Engineer: The target is coenzyme PQQ synthesis protein D from Alphaproteobacteria: MLSTDIPCLPRGVRLHHDRIRNAWVLLAPERAITLDAVGHAILNEVDGARSFGEITSVLADRYDAPQDQIQKDSAGFLDALRSRRFLDVSE

The starting nanobody, numbered sequentially rather than by an antibody scheme, is: QLQLVESGGGLVQAGGSLRLSCTASGSTLAMGWFRQGPGKEREFVAVINKLFSGTYYVDSVKGRFTISRDNAKNTLYLQMNSLKSEDTAVYYCAALEIGLIEPLYWGKGTRVTVSS

Modelled complex:
């Protein structure tokens, strides 16, 4: 994941609040992944328009957290979702 | 290989408190606790992330359990207060993929028994 990459949710993939489990899930047509608070916070900023660099800057400011740590952890998380086909990336 | 070693389990009366510890042999991404009660499947309890100091709990333990970590010692804690008999389980420390409730590595577990 590069700072200029633009992450987006693929068609048919969405954030969903599972009220029975009281958990946020990333929901696809035939599968789902349960998110923790960090995963939800990162994905909540993914809109298909902002770059990874813009997203990580917003998260660093909001959580008063080191920029390089936010970038490293967010990149690892988003790359894992990309490899599982829960995330697309464009330029 | 990442190794996780739990400690602090034991017998405690209902309404009592207990603190679990888990020491990791190396740097970890996110750490959490799972538990397996008698005749039940292993279930999620709590997770803490290095980033955001983010915590997430299953509803049944909110307000009673507190997860924390000491990054200098690579040690995870679970403070369990107001314990109930339904909290009786083997508690497992886990290292998780960051952002997800997906365990990658497990400890061997520590037994907690809550007597009424």
């Amino acid at each position: 994941m590069l700072s200029t990459d633009i992450p987006c949710l693929p068609r048919g993939v969405r954030l969903h609040h599972d009220r029975i489990r009281n958990a946020w899930v990333l929901l696809a047509p035939e599968r789902a992944i349960t998110l923790d608070a960090v995963g939800h916070a990162i994905l909540n900023e993914v809109d298909g328009a902002r770059s990874f660099g813009e997203i990580t800057s917003v998260l660093a400011d909001r959580y008063d957290a080191p920029q390089d740590q936010i970038q490293k952890d967010s990149a690892g998380f988003l790359d894992a979702l990309r490899s599982r086909r829960f995330l697309d990336v464009s330029e | 290989q990442l190794q996780l070693v739990e400690s602090g389990g034991g017998l405690v009366q209902a309404g009592g408190s207990l603190r679990l510890s888990c020491t990791a042999s190396g740097s970890t991404l996110a750490m959490g606790w799972f538990r397996q009660g008698p005749g039940k499947e292993r279930e999620f309890v709590a997770v803490i992330n290095k980033l955001f100091s983010g915590t997430y709990y299953v509803d049944s333990v909110k307000g009673r359990f507190t997860i924390s970590r000491d990054n200098a010692k690579n040690t995870l804690y679970l403070q369990m207060n107001s314990l109930k008999s339904e909290d009786t389980a083997v508690y497992y420390c886990a290292a998780l993929e960051i952002g997800l409730i997906e365990p990658l590595y497990w400890g061997k577990g520590t037994r907690v028994t809550v007597s009424s």

Analyst: Every structure and every gain or loss described here is computed, not measured.

Engineer: What do L29D and E97L do to the binder?

Analyst: They make it a far better predicted binder, and this becomes the current lead. Binder position 97 gives up its salt bridge to target R84, while 29, previously without a stable contact, puts a negative charge near target D73. Neither looks favorable, but binder V47 and Y56 now reach target D36, and binder L100 reaches target L81. Improved seating may explain the gain, though neither change can be credited alone.

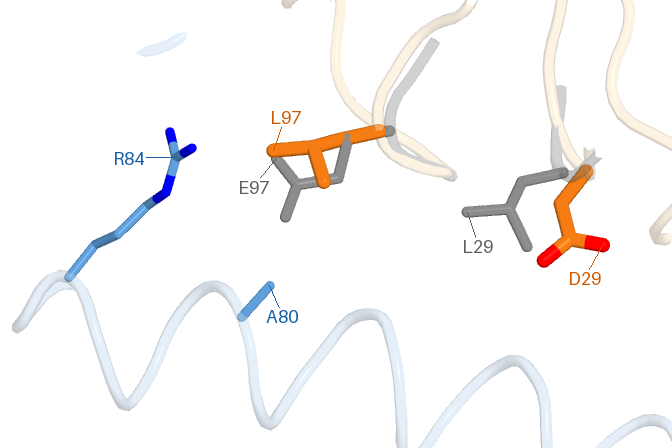
E97L and L29D are shown with target A80 and R84, with old side chains gray, new ones orange and target residues blue. These views use one predicted model apiece and draw its polar contacts as dashes; the discussion ignores those that don't recur across predictions.

Engineer: How about adding L100F and I101Q?

Analyst: That is predicted to be very damaging. In the lead, L100 rests against target I33, F77 and L81, while I101 touches target T34 and D36 and forms a backbone hydrogen bond with T34. The candidate has no reliable pose, so a poor fit for the larger ring or polar glutamine is only a guess.

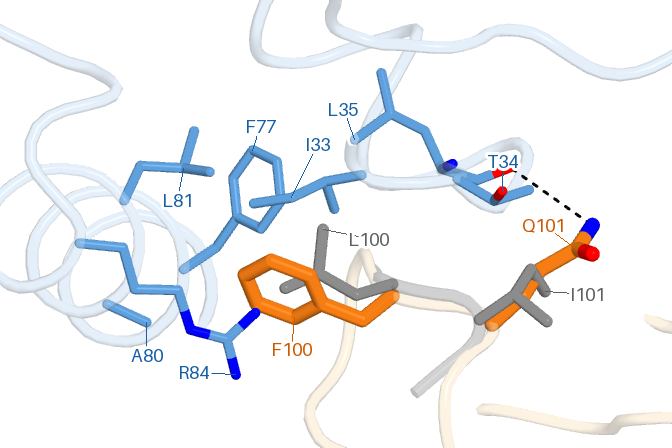
L100F and I101Q are shown with target I33, T34, F77 and L81.

Engineer: And L51H with F52H?

Analyst: The candidate is much less likely to bind, by the model. The lead's L51 contacts target V38, I70 and D73, and its F52 contacts target V38, Y63 and I70. The histidines cannot be placed with confidence; together they may be too polar for this largely hydrophobic patch.

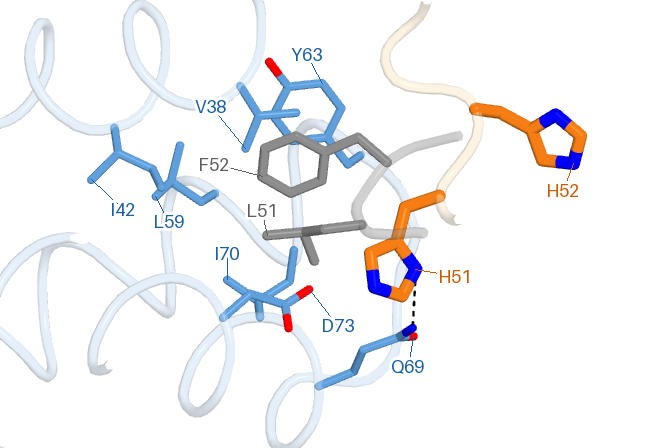
L51H and F52H appear with target V38, Y63, I70 and D73.

Engineer: What does G54S do?

Analyst: It is predicted to be beneficial and joins the current lead. Glycine only grazes target V38, and serine grazes both A37 and V38. Such light contacts don't explain the gain, although serine might steady the binder's loop.

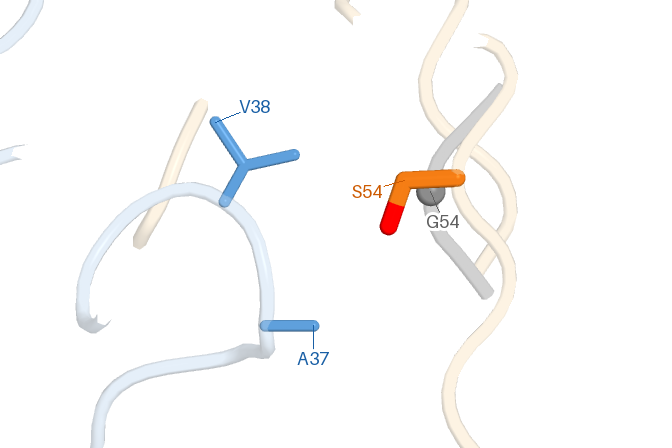
G54S is shown with target A37 and V38.

Engineer: What happens with F52G?

Analyst: It gives a far poorer predicted binder. The lead's ring nestles among target V38, I42, L59, Y63 and I70, and with glycine no dependable pose emerges. This single change suggests that filling that hydrophobic pocket anchors the interface.

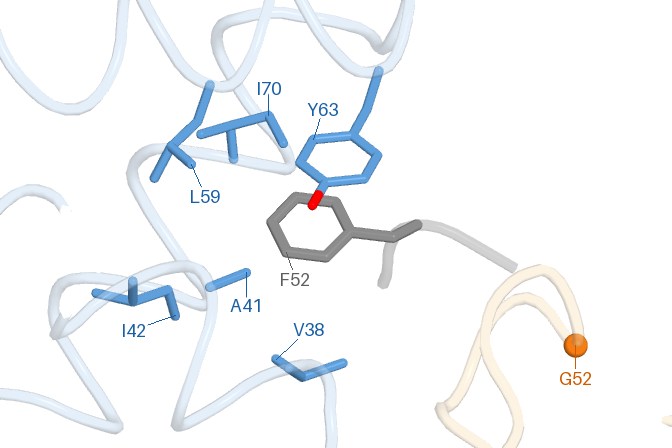
F52G is laid onto the lead's pose, with target V38, I42, L59, Y63 and I70.

Engineer: Suppose F52G comes with L97V?

Analyst: The pair is predicted to be strongly deleterious. Besides removing the ring, it shortens binder L97, which lies against target A80. The binding position is again uncertain, and valine offers no apparent rescue.

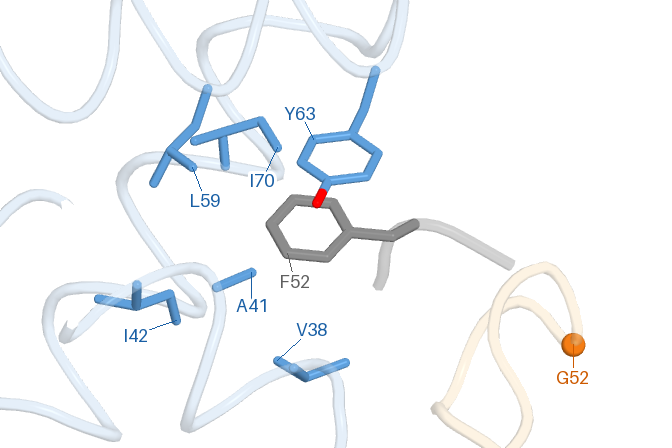
F52G from this candidate is overlaid on the lead's pose, with target V38, Y63 and I70.

Engineer: How does G99K fare?

Analyst: It is predicted to be very harmful. Binder G99 hydrogen-bonds to target D36, backbone to backbone. The lysine version has no trustworthy pose; perhaps that close approach leaves no room for a long side chain, or needs glycine's flexibility.

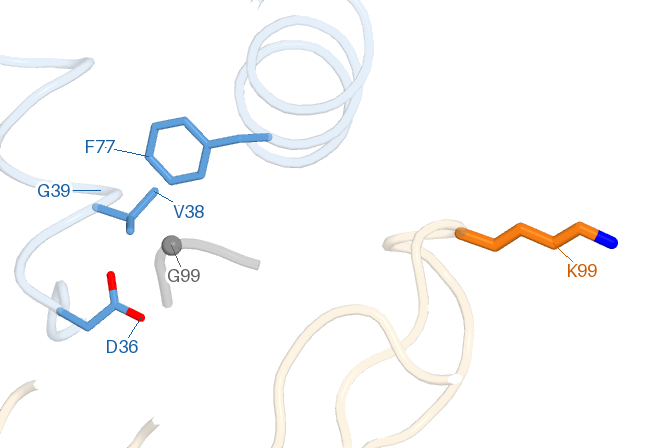
G99K is laid onto the lead's pose, with target D36, V38, G39 and F77.

Engineer: What about K50T and F52V?

Analyst: That candidate is a much poorer predicted binder. Binder position 50 stays peripheral, brushing target Q69 before and Q69 and D73 after. Valine keeps only target Y63 from the ring's pocket, while binder Y56 loses target A37 and binder I98 loses target F77. An underfilled pocket is the likely problem, though K50T may contribute.

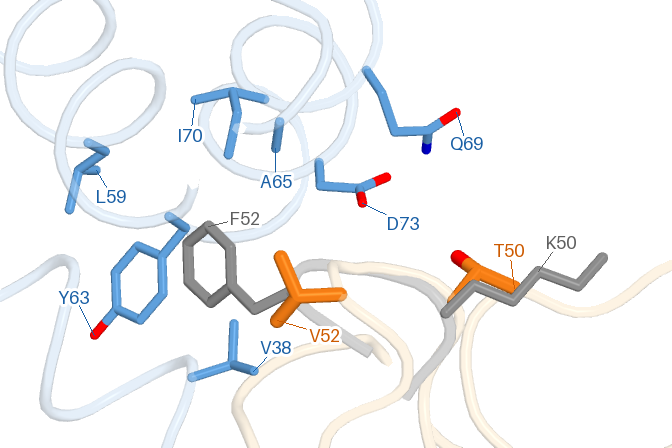
K50T and F52V appear with target V38, Y63, Q69, I70 and D73.

Engineer: And N49H alone?

Analyst: By the model, it is far less likely to bind. Histidine, like asparagine, hydrogen-bonds to target D36 and touches V38. However, binder L51 loses target V38 and binder L100 loses target L81, so the bulkier ring may shift the fit elsewhere.

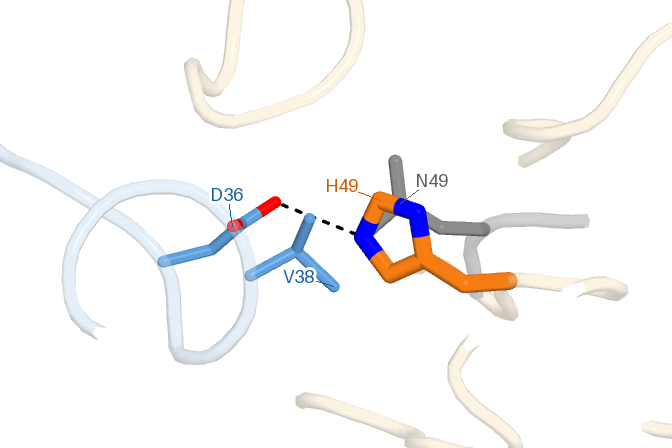
N49H is shown with target D36 and V38.

Engineer: What comes of L51R?

Analyst: It is predicted to be deleterious. Arginine forms a salt bridge with target D73 and lies along Q69, but gives up leucine's contacts with target V38 and I70. The charge pair apparently doesn't repay the cost of accommodating a long, flexible side chain.

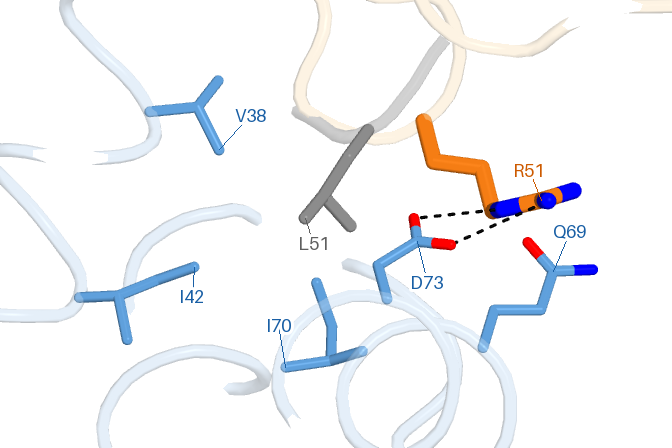
L51R appears with target V38, Q69, I70 and D73.

Engineer: How do N49D and I101V compare with the lead?

Analyst: They are predicted to be highly damaging. Aspartate still touches target V38 but loses the hydrogen bond to target D36, plausibly through charge repulsion. Valine keeps the backbone bond to target T34 but no longer reaches L35. Binder V47 and Y56 also lose target D36, and binder F52 loses target I70. Either change could be responsible.

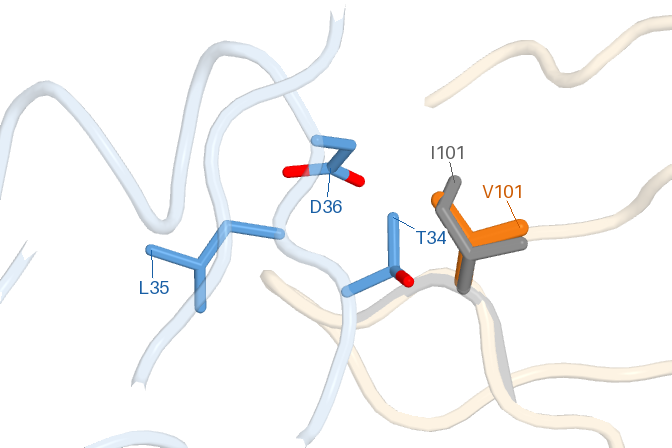
I101V is shown with target T34, L35 and D36.

Engineer: And L100N together with I101T?

Analyst: The candidate is far less likely to bind, by the model. The lead's L100 sits against target I33, F77 and L81, and its I101 runs along target T34, L35 and D36. The replacements yield no reliable pose, possibly because smaller, polar side chains cover the hydrophobic parts of that surface poorly.

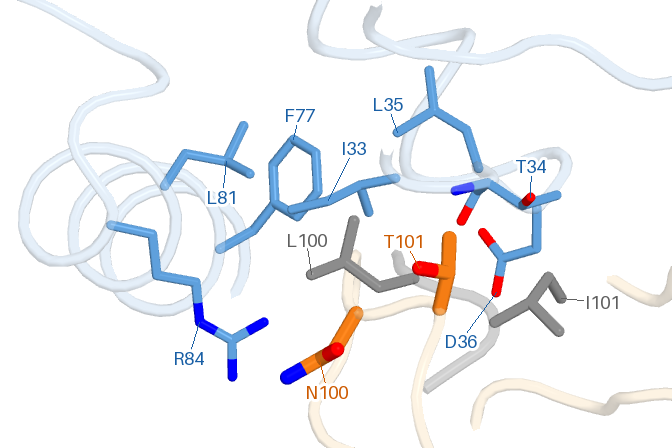
L100N and I101T are laid onto the lead's pose, with target I33, T34, L35, D36, F77 and L81.

Engineer: What about L51Y with I101L?

Analyst: This is a poorer predicted binder. Tyrosine trades target V38, I70 and D73 for Q69. Leucine at 101 keeps only target D36, losing the backbone bond to T34. Despite some new contacts elsewhere, binder N49 loses its hydrogen bond to target D36 and binder I98 leaves target F77. Isoleucine's branching near the backbone may favor strand pairing, but the two effects aren't separated.

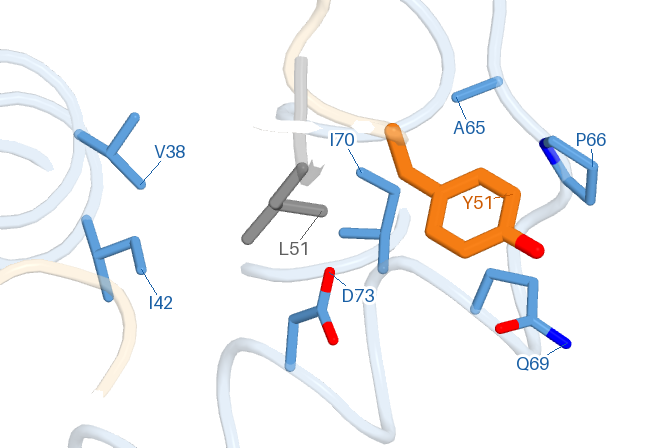
L51Y is shown with target V38, Q69, I70 and D73.

Engineer: What do F52W and L100H do?

Analyst: They are predicted to be very harmful. Tryptophan keeps phenylalanine's pocket contacts and adds a hydrogen bond to target D73, but binder L51 exchanges target V38 and D73 for A65. Histidine retains target I33 and F77 while losing L81. The larger ring may displace its neighbor, or histidine may be too polar for its site.

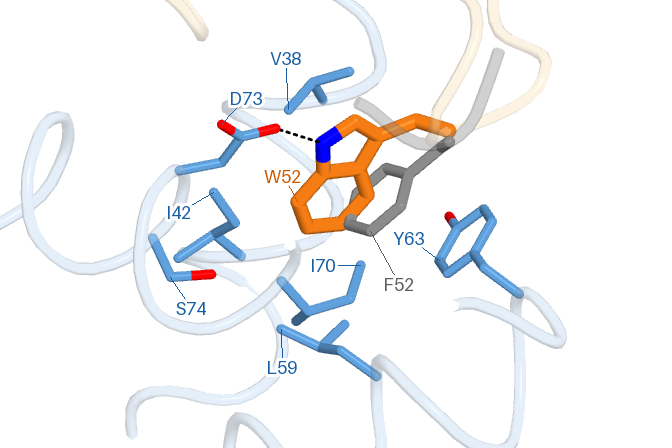
F52W appears with target V38, I42, L59, Y63, I70 and D73.

Engineer: How does L97W fare?

Analyst: It gives a much poorer predicted binder. Both side chains touch target A80, but with tryptophan, binder V47 loses target D36 and binder Y56 loses target A37. The extra bulk finds no new partner and may tilt the binder.

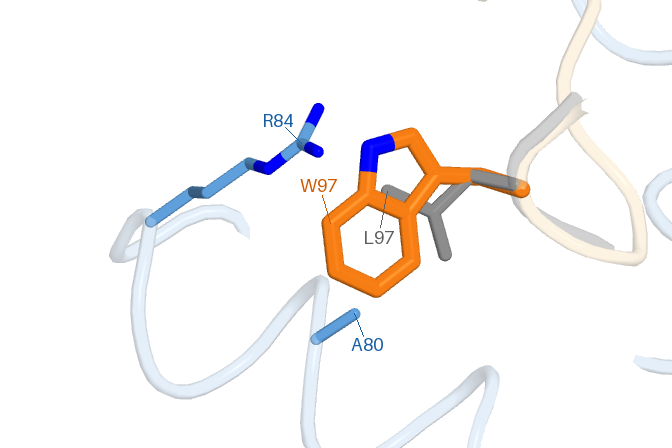
L97W is shown with target A80 and R84.

Engineer: What about L51N with Y56H?

Analyst: The pair is predicted to be advantageous, and both changes enter the current lead. Asparagine gives up target V38 and I70 but touches Q69 and hydrogen-bonds to D73. Histidine keeps tyrosine's contacts with target D36 and A37. Binder F52 gains target D73, while binder L100 loses target L81. A compact polar group may suit the pocket's rim better than bulky arginine or tyrosine, though Y56H could also account for the gain.

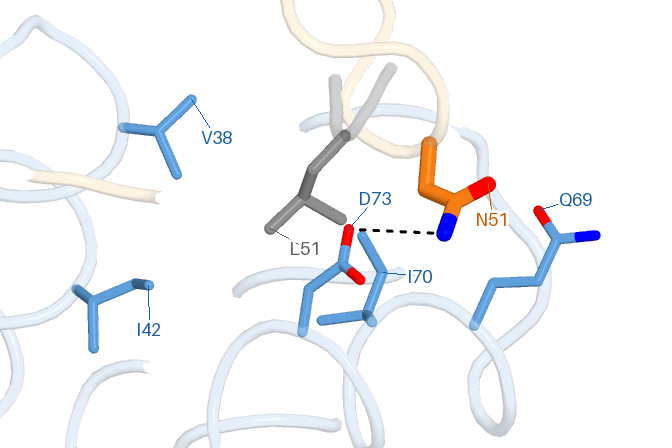
L51N appears with target V38, Q69, I70 and D73.

Engineer: And G99L with L100K?

Analyst: They are predicted to be strongly deleterious. The lead's G99 bonds to the backbone of target D36, and its L100 rests on target I33 and F77. This candidate cannot be placed reliably. Crowding at 99 would agree with G99K, and a charge at 100 probably suits the hydrophobic surface poorly.

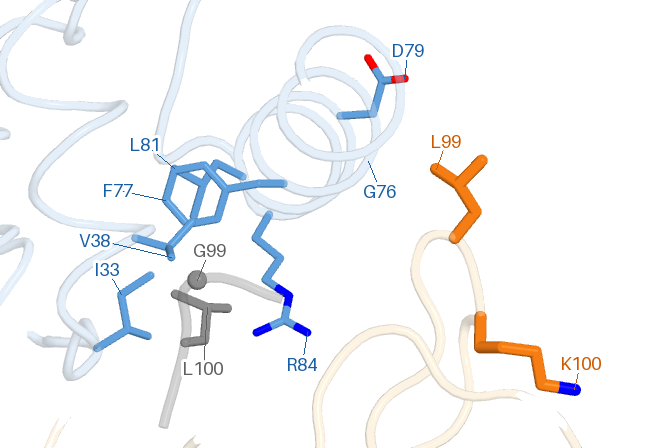
G99L and L100K are overlaid on the lead's pose, with target I33, V38, F77 and L81.

Engineer: Which candidate is best overall?

Analyst: The one carrying L29D, L51N, G54S, Y56H and E97L, a far better predicted binder than the start, with a confidently modelled interface. Its sequence is: QLQLVESGGGLVQAGGSLRLSCTASGSTDAMGWFRQGPGKEREFVAVINKNFSSTHYVDSVKGRFTISRDNAKNTLYLQMNSLKSEDTAVYYCAALLIGLIEPLYWGKGTRVTVSS

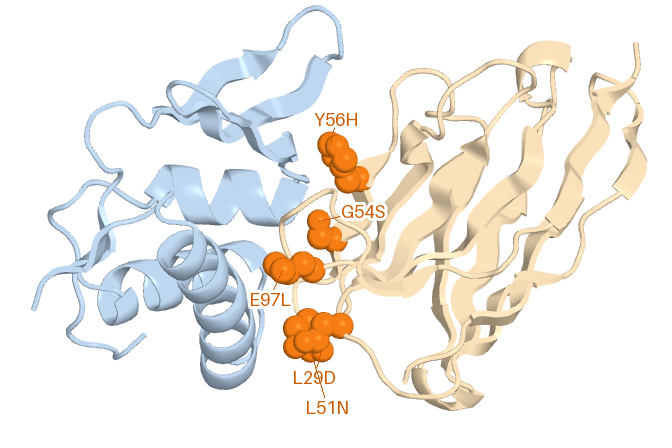
The whole final complex shows the target in pale blue and the binder in pale orange, with side chains that differ from the start as orange spheres.

Engineer: So what does this target want from a binder?

Analyst: The predictions favor phenylalanine at binder position 52, in the pocket lined by target V38, I42, Y63 and I70. They also favor glycine at 99 and isoleucine at 101, whose backbones bond to target D36 and T34, with hydrophobic binder I98 and L100 against target F77.

Around that core, the preferred binder has compact, neutral asparagines at 49 and 51, serine at 54, histidine at 56 and a medium-sized leucine at 97, although the gains involving 51, 56 and 97 come only from paired changes. Binder D59 hydrogen-bonds to target N22 and binder E102 pairs with target R84, but neither is varied here.

The predictions argue against shrinking binder position 52 or adding bulk at 49, 51, 97 or 99. Every candidate replacing L100 or I101 also fares worse, always with a second change present, so polar or charged groups there look risky, as does an acid at 49 beside target D36.